Mutating a nanobody against a bacterial CRISPR-associated protein

The target, a bacterial CRISPR-associated protein or one domain of it: MSTYEIKLVSDNILKISFAAPAQNDQIVKDVNNQLKQMIENGELLGGELLKVNGPASLPVAMVIAHHVGHLYQAIACFDPKLAKYVVSIAHGDKYSIGDLIS

The starting nanobody: QVQLQESGGGLVQAGGSLRLSCAASGISISPNRVAWYRQTPGKQRERIAIILLKGEINYVDSVKGRFTISRDDAKNTMYLQMNSLIPEDTAVYYCNLGRRDGLRVFEFWGRGTQVTVSS

The predicted pose of the binder on its target:
Amino acid sequence: MSTYEIKLVSDNILKISFAAPAQNDQIVKDVNNQLKQMIENGELLGGELLKVNGPASLPVAMVIAHHVGHLYQAIACFDPKLAKYVVSIAHGDKYSIGDLIS
Amino acid sequence: QVQLQESGGGLVQAGGSLRLSCAASGISISPNRVAWYRQTPGKQRERIAIILLKGEINYVDSVKGRFTISRDDAKNTMYLQMNSLIPEDTAVYYCNLGRRDGLRVFEFWGRGTQVTVSS
């Protein structure tokens, strides 16, 4: 039974959500295993931009960043108040940290 | 030169079937995960079917049970069998190959083939 759901939708949006109730120590182990498998099986290839949308605790967000942060030129996280994605990781020239993306 | 060439698209009556093919040249499909995407005007490209590196197959709900992805590594070709077509399936269909080698991503796209489903 999964404690956290991770789905790649469209071609570059990672939808995330809490699932079965658990404490963060269990949830981060589940997230770590799921992301490892998604990368190993080619679900998450890497590329120019990954958009991440959904709730995460700080420990979960850190595990996500650890796995995907170097796979994409930029990572942007959805901010519900801004209704935009905020670039939180940037390695290339196309995006800067803090950029807003629809 | 790497090329992916889709074929088998066209106009089809609702309820009908089409079989799309994607032949690769200049690269082997064998070490790659293979996928089919589609795009309608004004919408983002949608991945509808994928065969992952370990062989797991996934579909989006809107095509599950109607579409079947397959691959023939000996012919360097991937396929999409599309049954029970509905007008909402009208789109440009693209084949896609991808793999990663460390931090390097190798991803290739076909040019797309139009599928039009008439009522």
């Amino acid at each position: 039974m999964s404690t956290y759901e991770i789905k790649l939708v469209s071609d570059n949006i990672l939808k995330i959500s809490f699932a079965a109730p658990a404490q963060n120590d269990q949830i981060v182990k589940d997230v770590n295993n799921q992301l490892k498998q998604m990368i190993e099986n080619g679900e998450l290839l890497g590329g120019e931009l990954l958009k991440v949308n959904g709730p995460a605790s700080l420990p979960v967000a850190m595990v996500i960043a650890h796995h995907v942060g170097h796979l994409y030129q930029a990572i942007a996280c959805f901010d519900p108040k801004l209704a935009k994605y905020v670039v939180s990781i940037a390695h290339g020239d196309k995006y800067s940290i803090g950029d807003l993306i629809s | 030169q790497v090329q992916l060439q889709e074929s088998g698209g066209g106009l089809v009556q609702a309820g009908g079937s089409l079989r799309l093919s994607c032949a690769a040249s200049g690269i082997s499909i064998s070490p790659n995960r293979v996928a089919w995407y589609r795009q309608t005007p004004g919408k983002q490209r949608e991945r509808i079917a994928i065969i992952l590196l370990k062989g797991e197959i996934n579909y989006v709900d809107s095509v599950k049970g109607r579409f079947t992805i397959s691959r023939d590594d000996a012919k360097n070709t991937m396929y999409l069998q599309m049954n029970s077509l509905i007008p909402e399936d009208t789109a440009v269909y693209y084949c896609n190959l991808g793999r990663r080698d460390g931090l390097r991503v190798f991803e290739f796209w076909g040019r797309g083939t139009q599928v039009t489903v008439s009522s």

The site centers on target I39, E40 and N41 in a helix and G42, E43 and L45 in the following loop, with D11 nearby. The binder's CDR2 meets E40 through E43, R33 of CDR1 reaches G42 and L45, and CDR3 gathers around L45. Binder framework residues Y37 and R47 contact target D11 and E43, respectively.

Numbering is sequential along each chain and follows no antibody scheme. All structures here are modelled, and their binding effects are predicted rather than measured. Each round mutates the parent, the best design so far.

1. Is the predicted binding of the R100->Q variant stronger or weaker than the parent's? Prediction: Much weaker. In CDR3, R100 hydrogen-bonds to the backbone of target I39 and L45 and lies against L45. With glutamine, the nanobody cannot be placed reliably. The shorter, neutral side chain probably cannot bridge the same backbone groups.

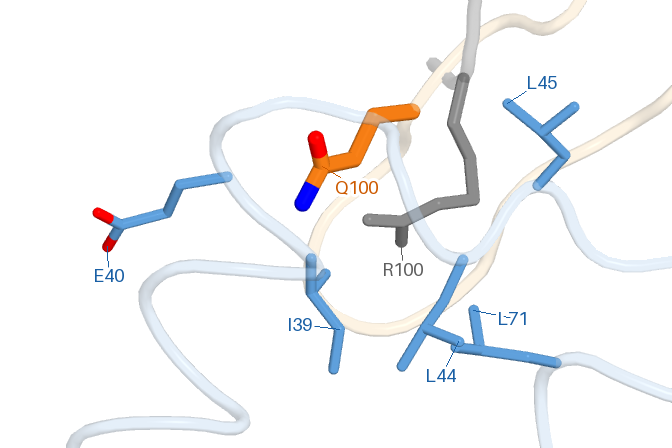
R100->Q beside target I39, L45 and L71, with the old side chain gray, the new one orange and target residues blue. The close-ups each come from a single predicted structure, whose polar contacts are dashed; some don't hold up in repeat predictions, and the text doesn't count them.

2. Should L53->I/K54->N/D101->E be expected to bind worse than the parent? Prediction: No, better, and it becomes the parent. In CDR2, I53 keeps the backbone-to-backbone hydrogen bond with target N41 but loses contact with G42, while N54 trades a salt bridge with target E40 for contact with N41. Binder Y37 gains a hydrogen bond to target D11, and position 101 has no lasting contact either way. A closer fit around N41 may help, but no mutation can be credited alone.

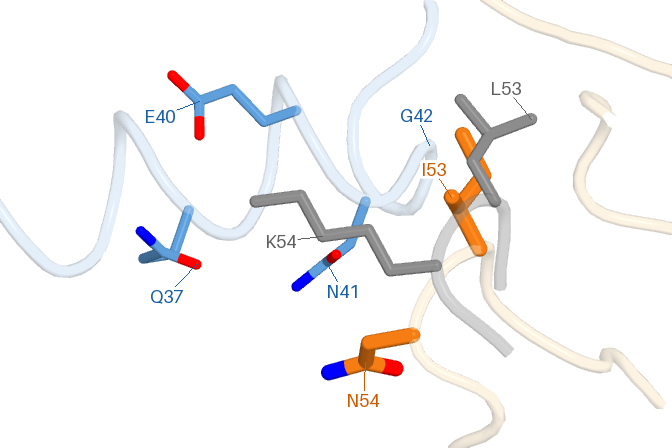
L53->I/K54->N beside target E40, N41 and G42.

3. Is N54->T/G98->F/V105->E predicted to be a stronger binder than the parent? Prediction: No, far weaker. In the parent, N54 rests against target N41, while V105 contacts target L45 and G98 grazes it. The variant has no dependable placement. A ring replacing glycine could crowd the interface, and a charge beside leucine could be costly.

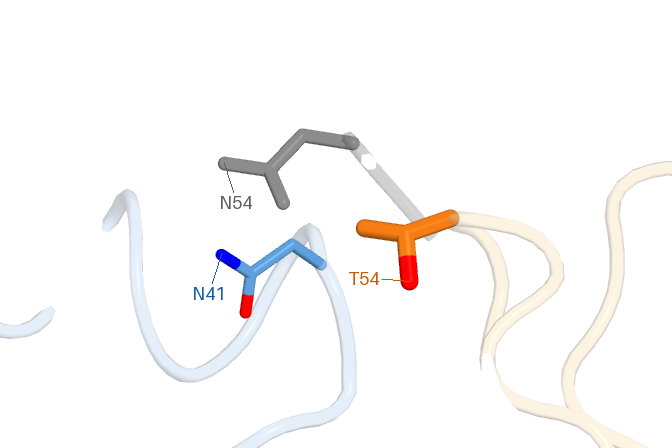
N54->T beside target N41.

4. Which word fits the predicted binding of L52->S/N58->A/V105->W, stronger or weaker? Prediction: Weaker, by a wide margin. The parent's L52 lies against target N41 and E43, V105 meets target L45, and N58 has no regular partner. No convincing complex emerges, perhaps because serine supplies too little surface or tryptophan too much.

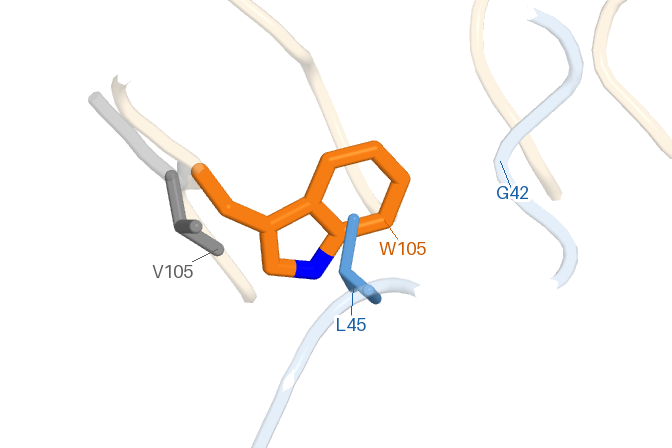
V105->W, laid onto the parent's pose, beside target G42 and L45.

5. Should R33->Y/N54->S/G98->F be expected to bind worse than the parent? Prediction: Yes, far worse. R33 normally hydrogen-bonds to the backbone of target G42 and leans on G42 and L45. Tyrosine may not reproduce that geometry, but the variant's placement is uncertain, and the binder also changes beside target N41 and at the small G98.

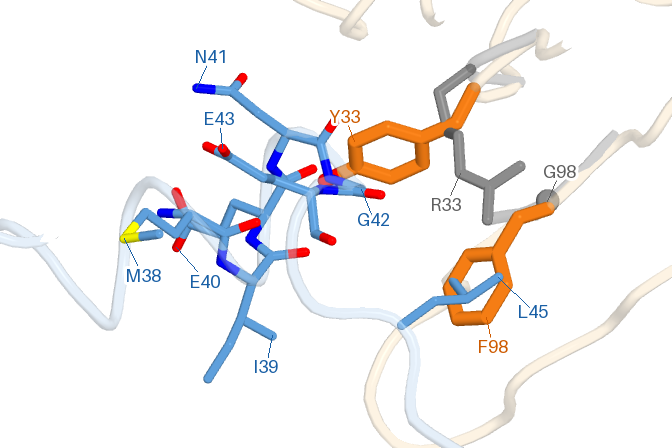
R33->Y/G98->F, laid onto the parent's pose, near target N41, G42 and L45.

6. Is N32->F/N54->K/E107->K a stronger predicted binder than the parent? Prediction: No, weaker. K54 regains the salt bridge to target E40 and adds a backbone hydrogen bond to N41. K107 stays against target L45 and hydrogen-bonds to the G46 backbone, while position 32 remains without a stable contact. These gains do not explain the decline.

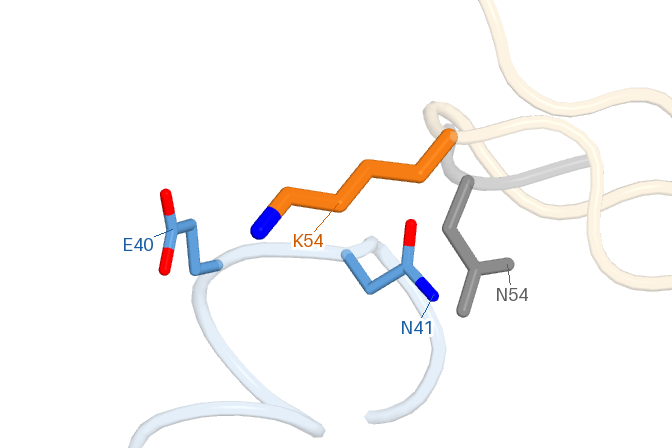
N54->K beside target E40 and N41.

7. Is binding predicted to be stronger or weaker with N54->K/E56->D/L103->R? Prediction: Neither; about equal, so the parent stays. Binder K54 and I53 gain backbone hydrogen bonds to target N41, and D56 brushes it, but no salt bridge to E40 forms this time. R103 loses leucine's faint contact with target H70. The extra bonds apparently add little or are offset.

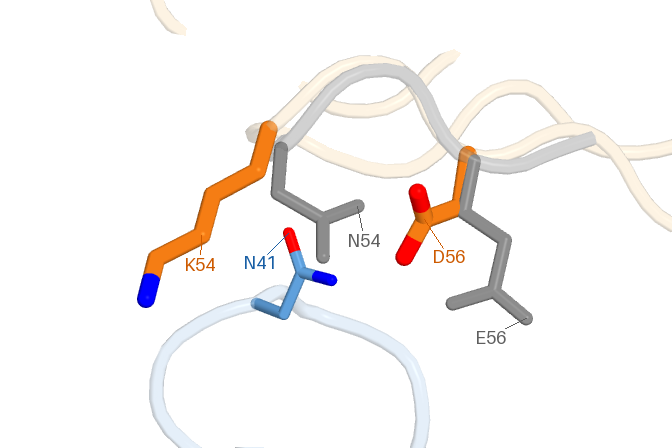
N54->K/E56->D beside target N41.

8. Should L52->F/I53->T/R99->W be expected to bind worse than the parent? Prediction: Yes, much worse. The parent's L52 and I53 supply aliphatic surface against target N41, and R99 only skims target L45. The variant finds no trustworthy arrangement. Reshaping CDR2 might disturb its backbone bond to N41, though the bulky tryptophan could also be responsible.

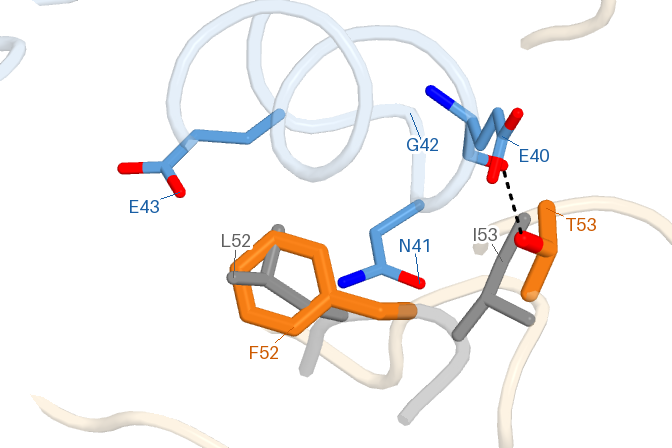
L52->F/I53->T beside target N41, G42 and E43.

9. Is I29->L/L52->Y/E107->R predicted to bind more strongly than the parent? Prediction: No, more weakly. Y52 keeps contact with target E43 but loses N41. R107 remains on target L45 and adds a hydrogen bond to the G46 backbone, and position 29 has no persistent contact before or after. The ring at 52 or the positive charge at 107 may fit less well.

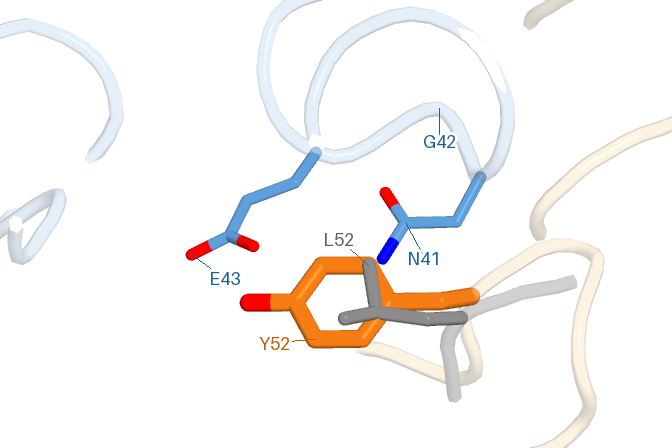
L52->Y beside target N41, G42 and E43.

10. Stronger or weaker: what is expected of binding with R33->L/L52->P/N54->V? Prediction: Far weaker. All three parent residues contact the target between N41 and L45, and without them no clear binding mode appears. Leucine cannot make arginine's side-chain hydrogen bond to target G42, and proline may distort CDR2.

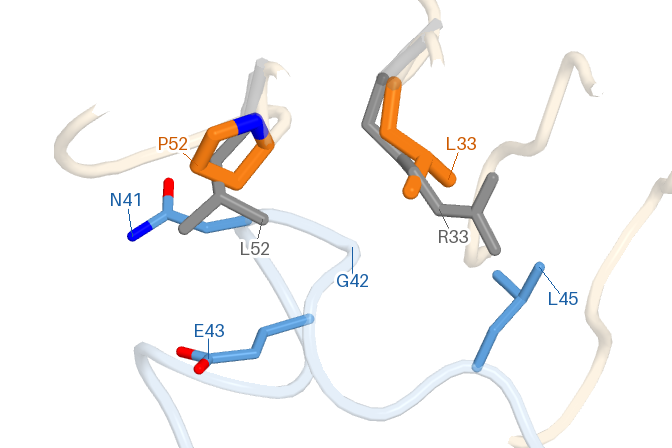
R33->L/L52->P, laid onto the parent's pose, beside target N41, G42, E43 and L45.

11. Should G98->Y be expected to bind worse than the parent? Prediction: Yes, far worse. G98 sits just within reach of target L45, and this mutation alone leaves the complex poorly defined. There is probably no room for a ring here, which also fits both variants carrying G98->F.

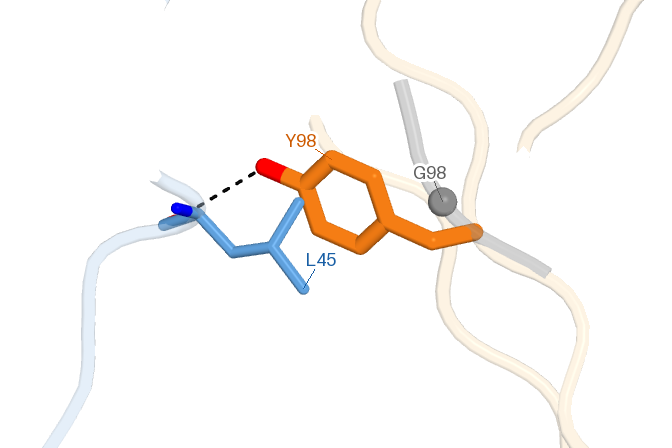
G98->Y beside target L45.

12. Is N58->K/L103->Q/E107->Y a stronger predicted binder than the parent? Prediction: No, weaker. K58 gains a salt bridge to target E43. Y107 extends its contact from target L45 to G46 and hydrogen-bonds to the G46 backbone, while binder R100 adds a bond to the backbone of target L44. Q103 gives up a marginal contact with target H70. The contacts leave this result unexplained.

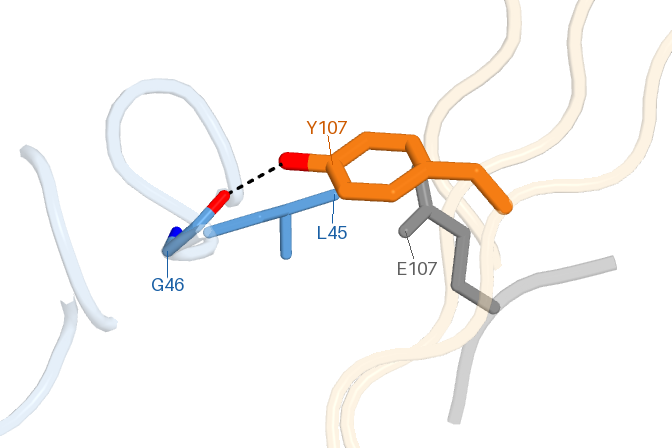
E107->Y beside target L45 and G46.

13. Does R33->K make predicted binding stronger or weaker? Prediction: Weaker. Lysine still lies against target G42 but loses both the hydrogen bond to its backbone and the contact with L45. Since the charge is unchanged, arginine's reach and broad guanidinium group seem to be what matter.

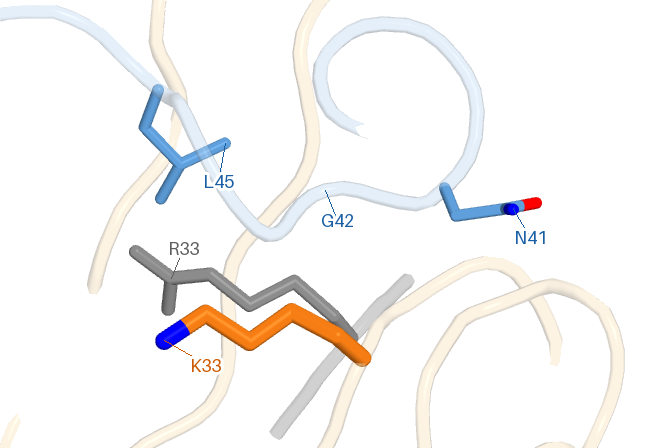
R33->K beside target N41, G42 and L45.

14. Should N58->Q be expected to bind worse than the parent? Prediction: No, better, and it is carried forward. In CDR2, N58 has no lasting contact, whereas Q58 hydrogen-bonds to target E43. One more methylene probably brings the amide within reach of the carboxylate.

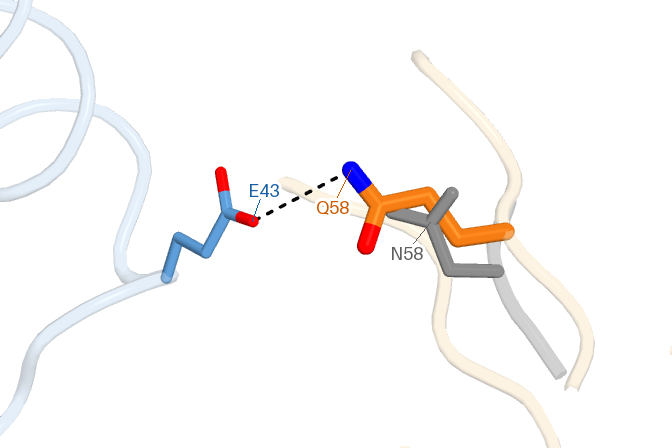
N58->Q beside target E43.

15. Is R100->F predicted to be a stronger binder than the parent? Prediction: No, far weaker. In this parent, R100 lies along target I39 and L45 and hydrogen-bonds to the L45 backbone. Phenylalanine's side chain cannot donate that bond, which may be why the variant cannot be positioned with confidence.

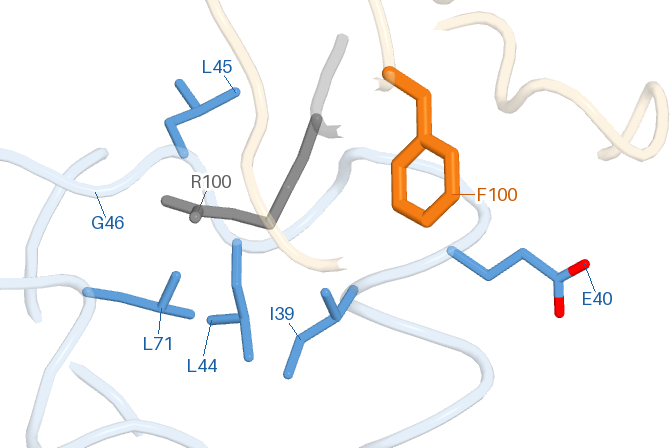
R100->F beside target I39, L45 and L71.

16. Is the predicted binding of R100->F/L103->G/E107->I stronger or weaker than the parent's? Prediction: Stronger, and this becomes the parent. F100 loses arginine's hydrogen bond but rests on target I39, and I107 replaces a charged neighbor of target L45 with a nonpolar one. Position 103 has no stable contact either way. Since F100 fares badly alone, one or both companions evidently compensate, perhaps through a better hydrophobic match at 107 or a more flexible loop at 103.

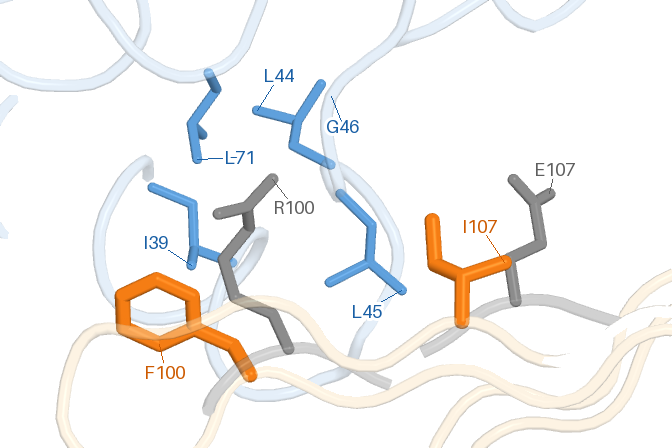
R100->F/E107->I beside target I39, L45 and L71.

17. Should I53->L/F100->R/I107->E be expected to bind worse than the parent? Prediction: Yes, worse. L53 keeps the backbone bond to target N41, R100 exchanges contact with target I39 for a bond to the L45 backbone, and E107 still meets L45. Lost hydrophobic contact is a plausible cause, although the three reversions cannot be separated.

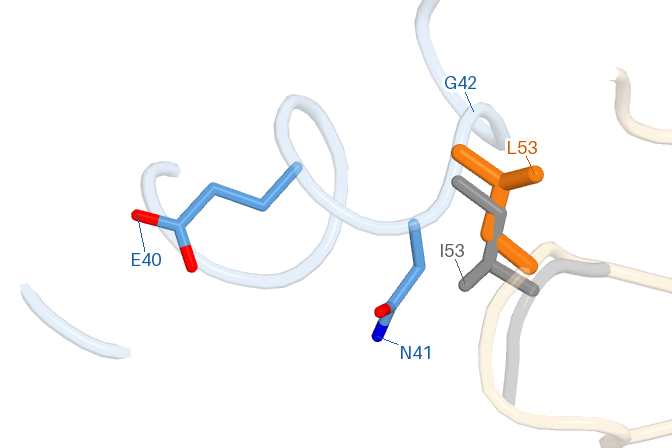
I53->L beside target E40, N41 and G42.

The best design overall comes from round 16: QVQLQESGGGLVQAGGSLRLSCAASGISISPNRVAWYRQTPGKQRERIAIILINGEIQYVDSVKGRFTISRDDAKNTMYLQMNSLIPEDTAVYYCNLGRFEGGRVFIFWGRGTQVTVSS

It carries L53->I/K54->N/N58->Q/R100->F/D101->E/L103->G/E107->I and is predicted to bind far better than the start, with moderate confidence in the modelled interface. Its framework R47 forms a salt bridge with target D11 instead of E43.

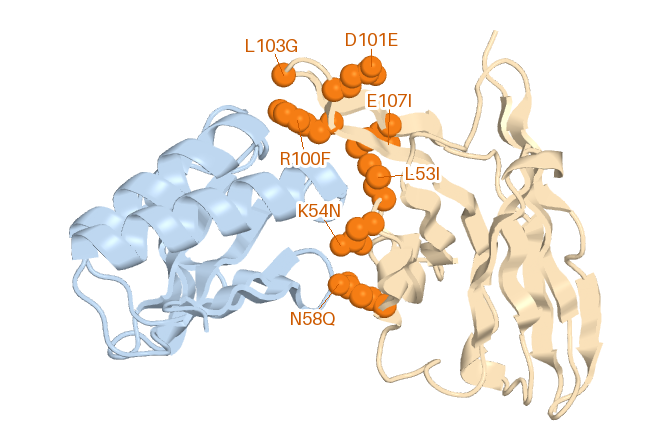
The final complex, with the target pale blue, the binder pale orange and side chains that differ from the start as orange spheres.

The predictions favor a binder that meets the target's N41 to E43 stretch with well-placed hydrogen bonds. That means arginine at binder position 33 for the G42 backbone, the backbone of I53 paired with N41, and glutamine at 58 for E43, supported by binder L52 and N54. Against the target's nonpolar I39 and L45, they favor hydrophobic F100, V105 and I107, with G103 in the same loop. Phenylalanine at 100 is favored only in that combination; as a lone change, it loses to arginine, as does glutamine.

The predictions argue against a ring at binder position 98 and against lysine at 33. Replacing L52 or V105, or putting lysine, arginine or tyrosine at 107, is also disfavored, though only ever seen alongside other mutations. Added salt bridges and hydrogen bonds do not by themselves ensure better predicted binding.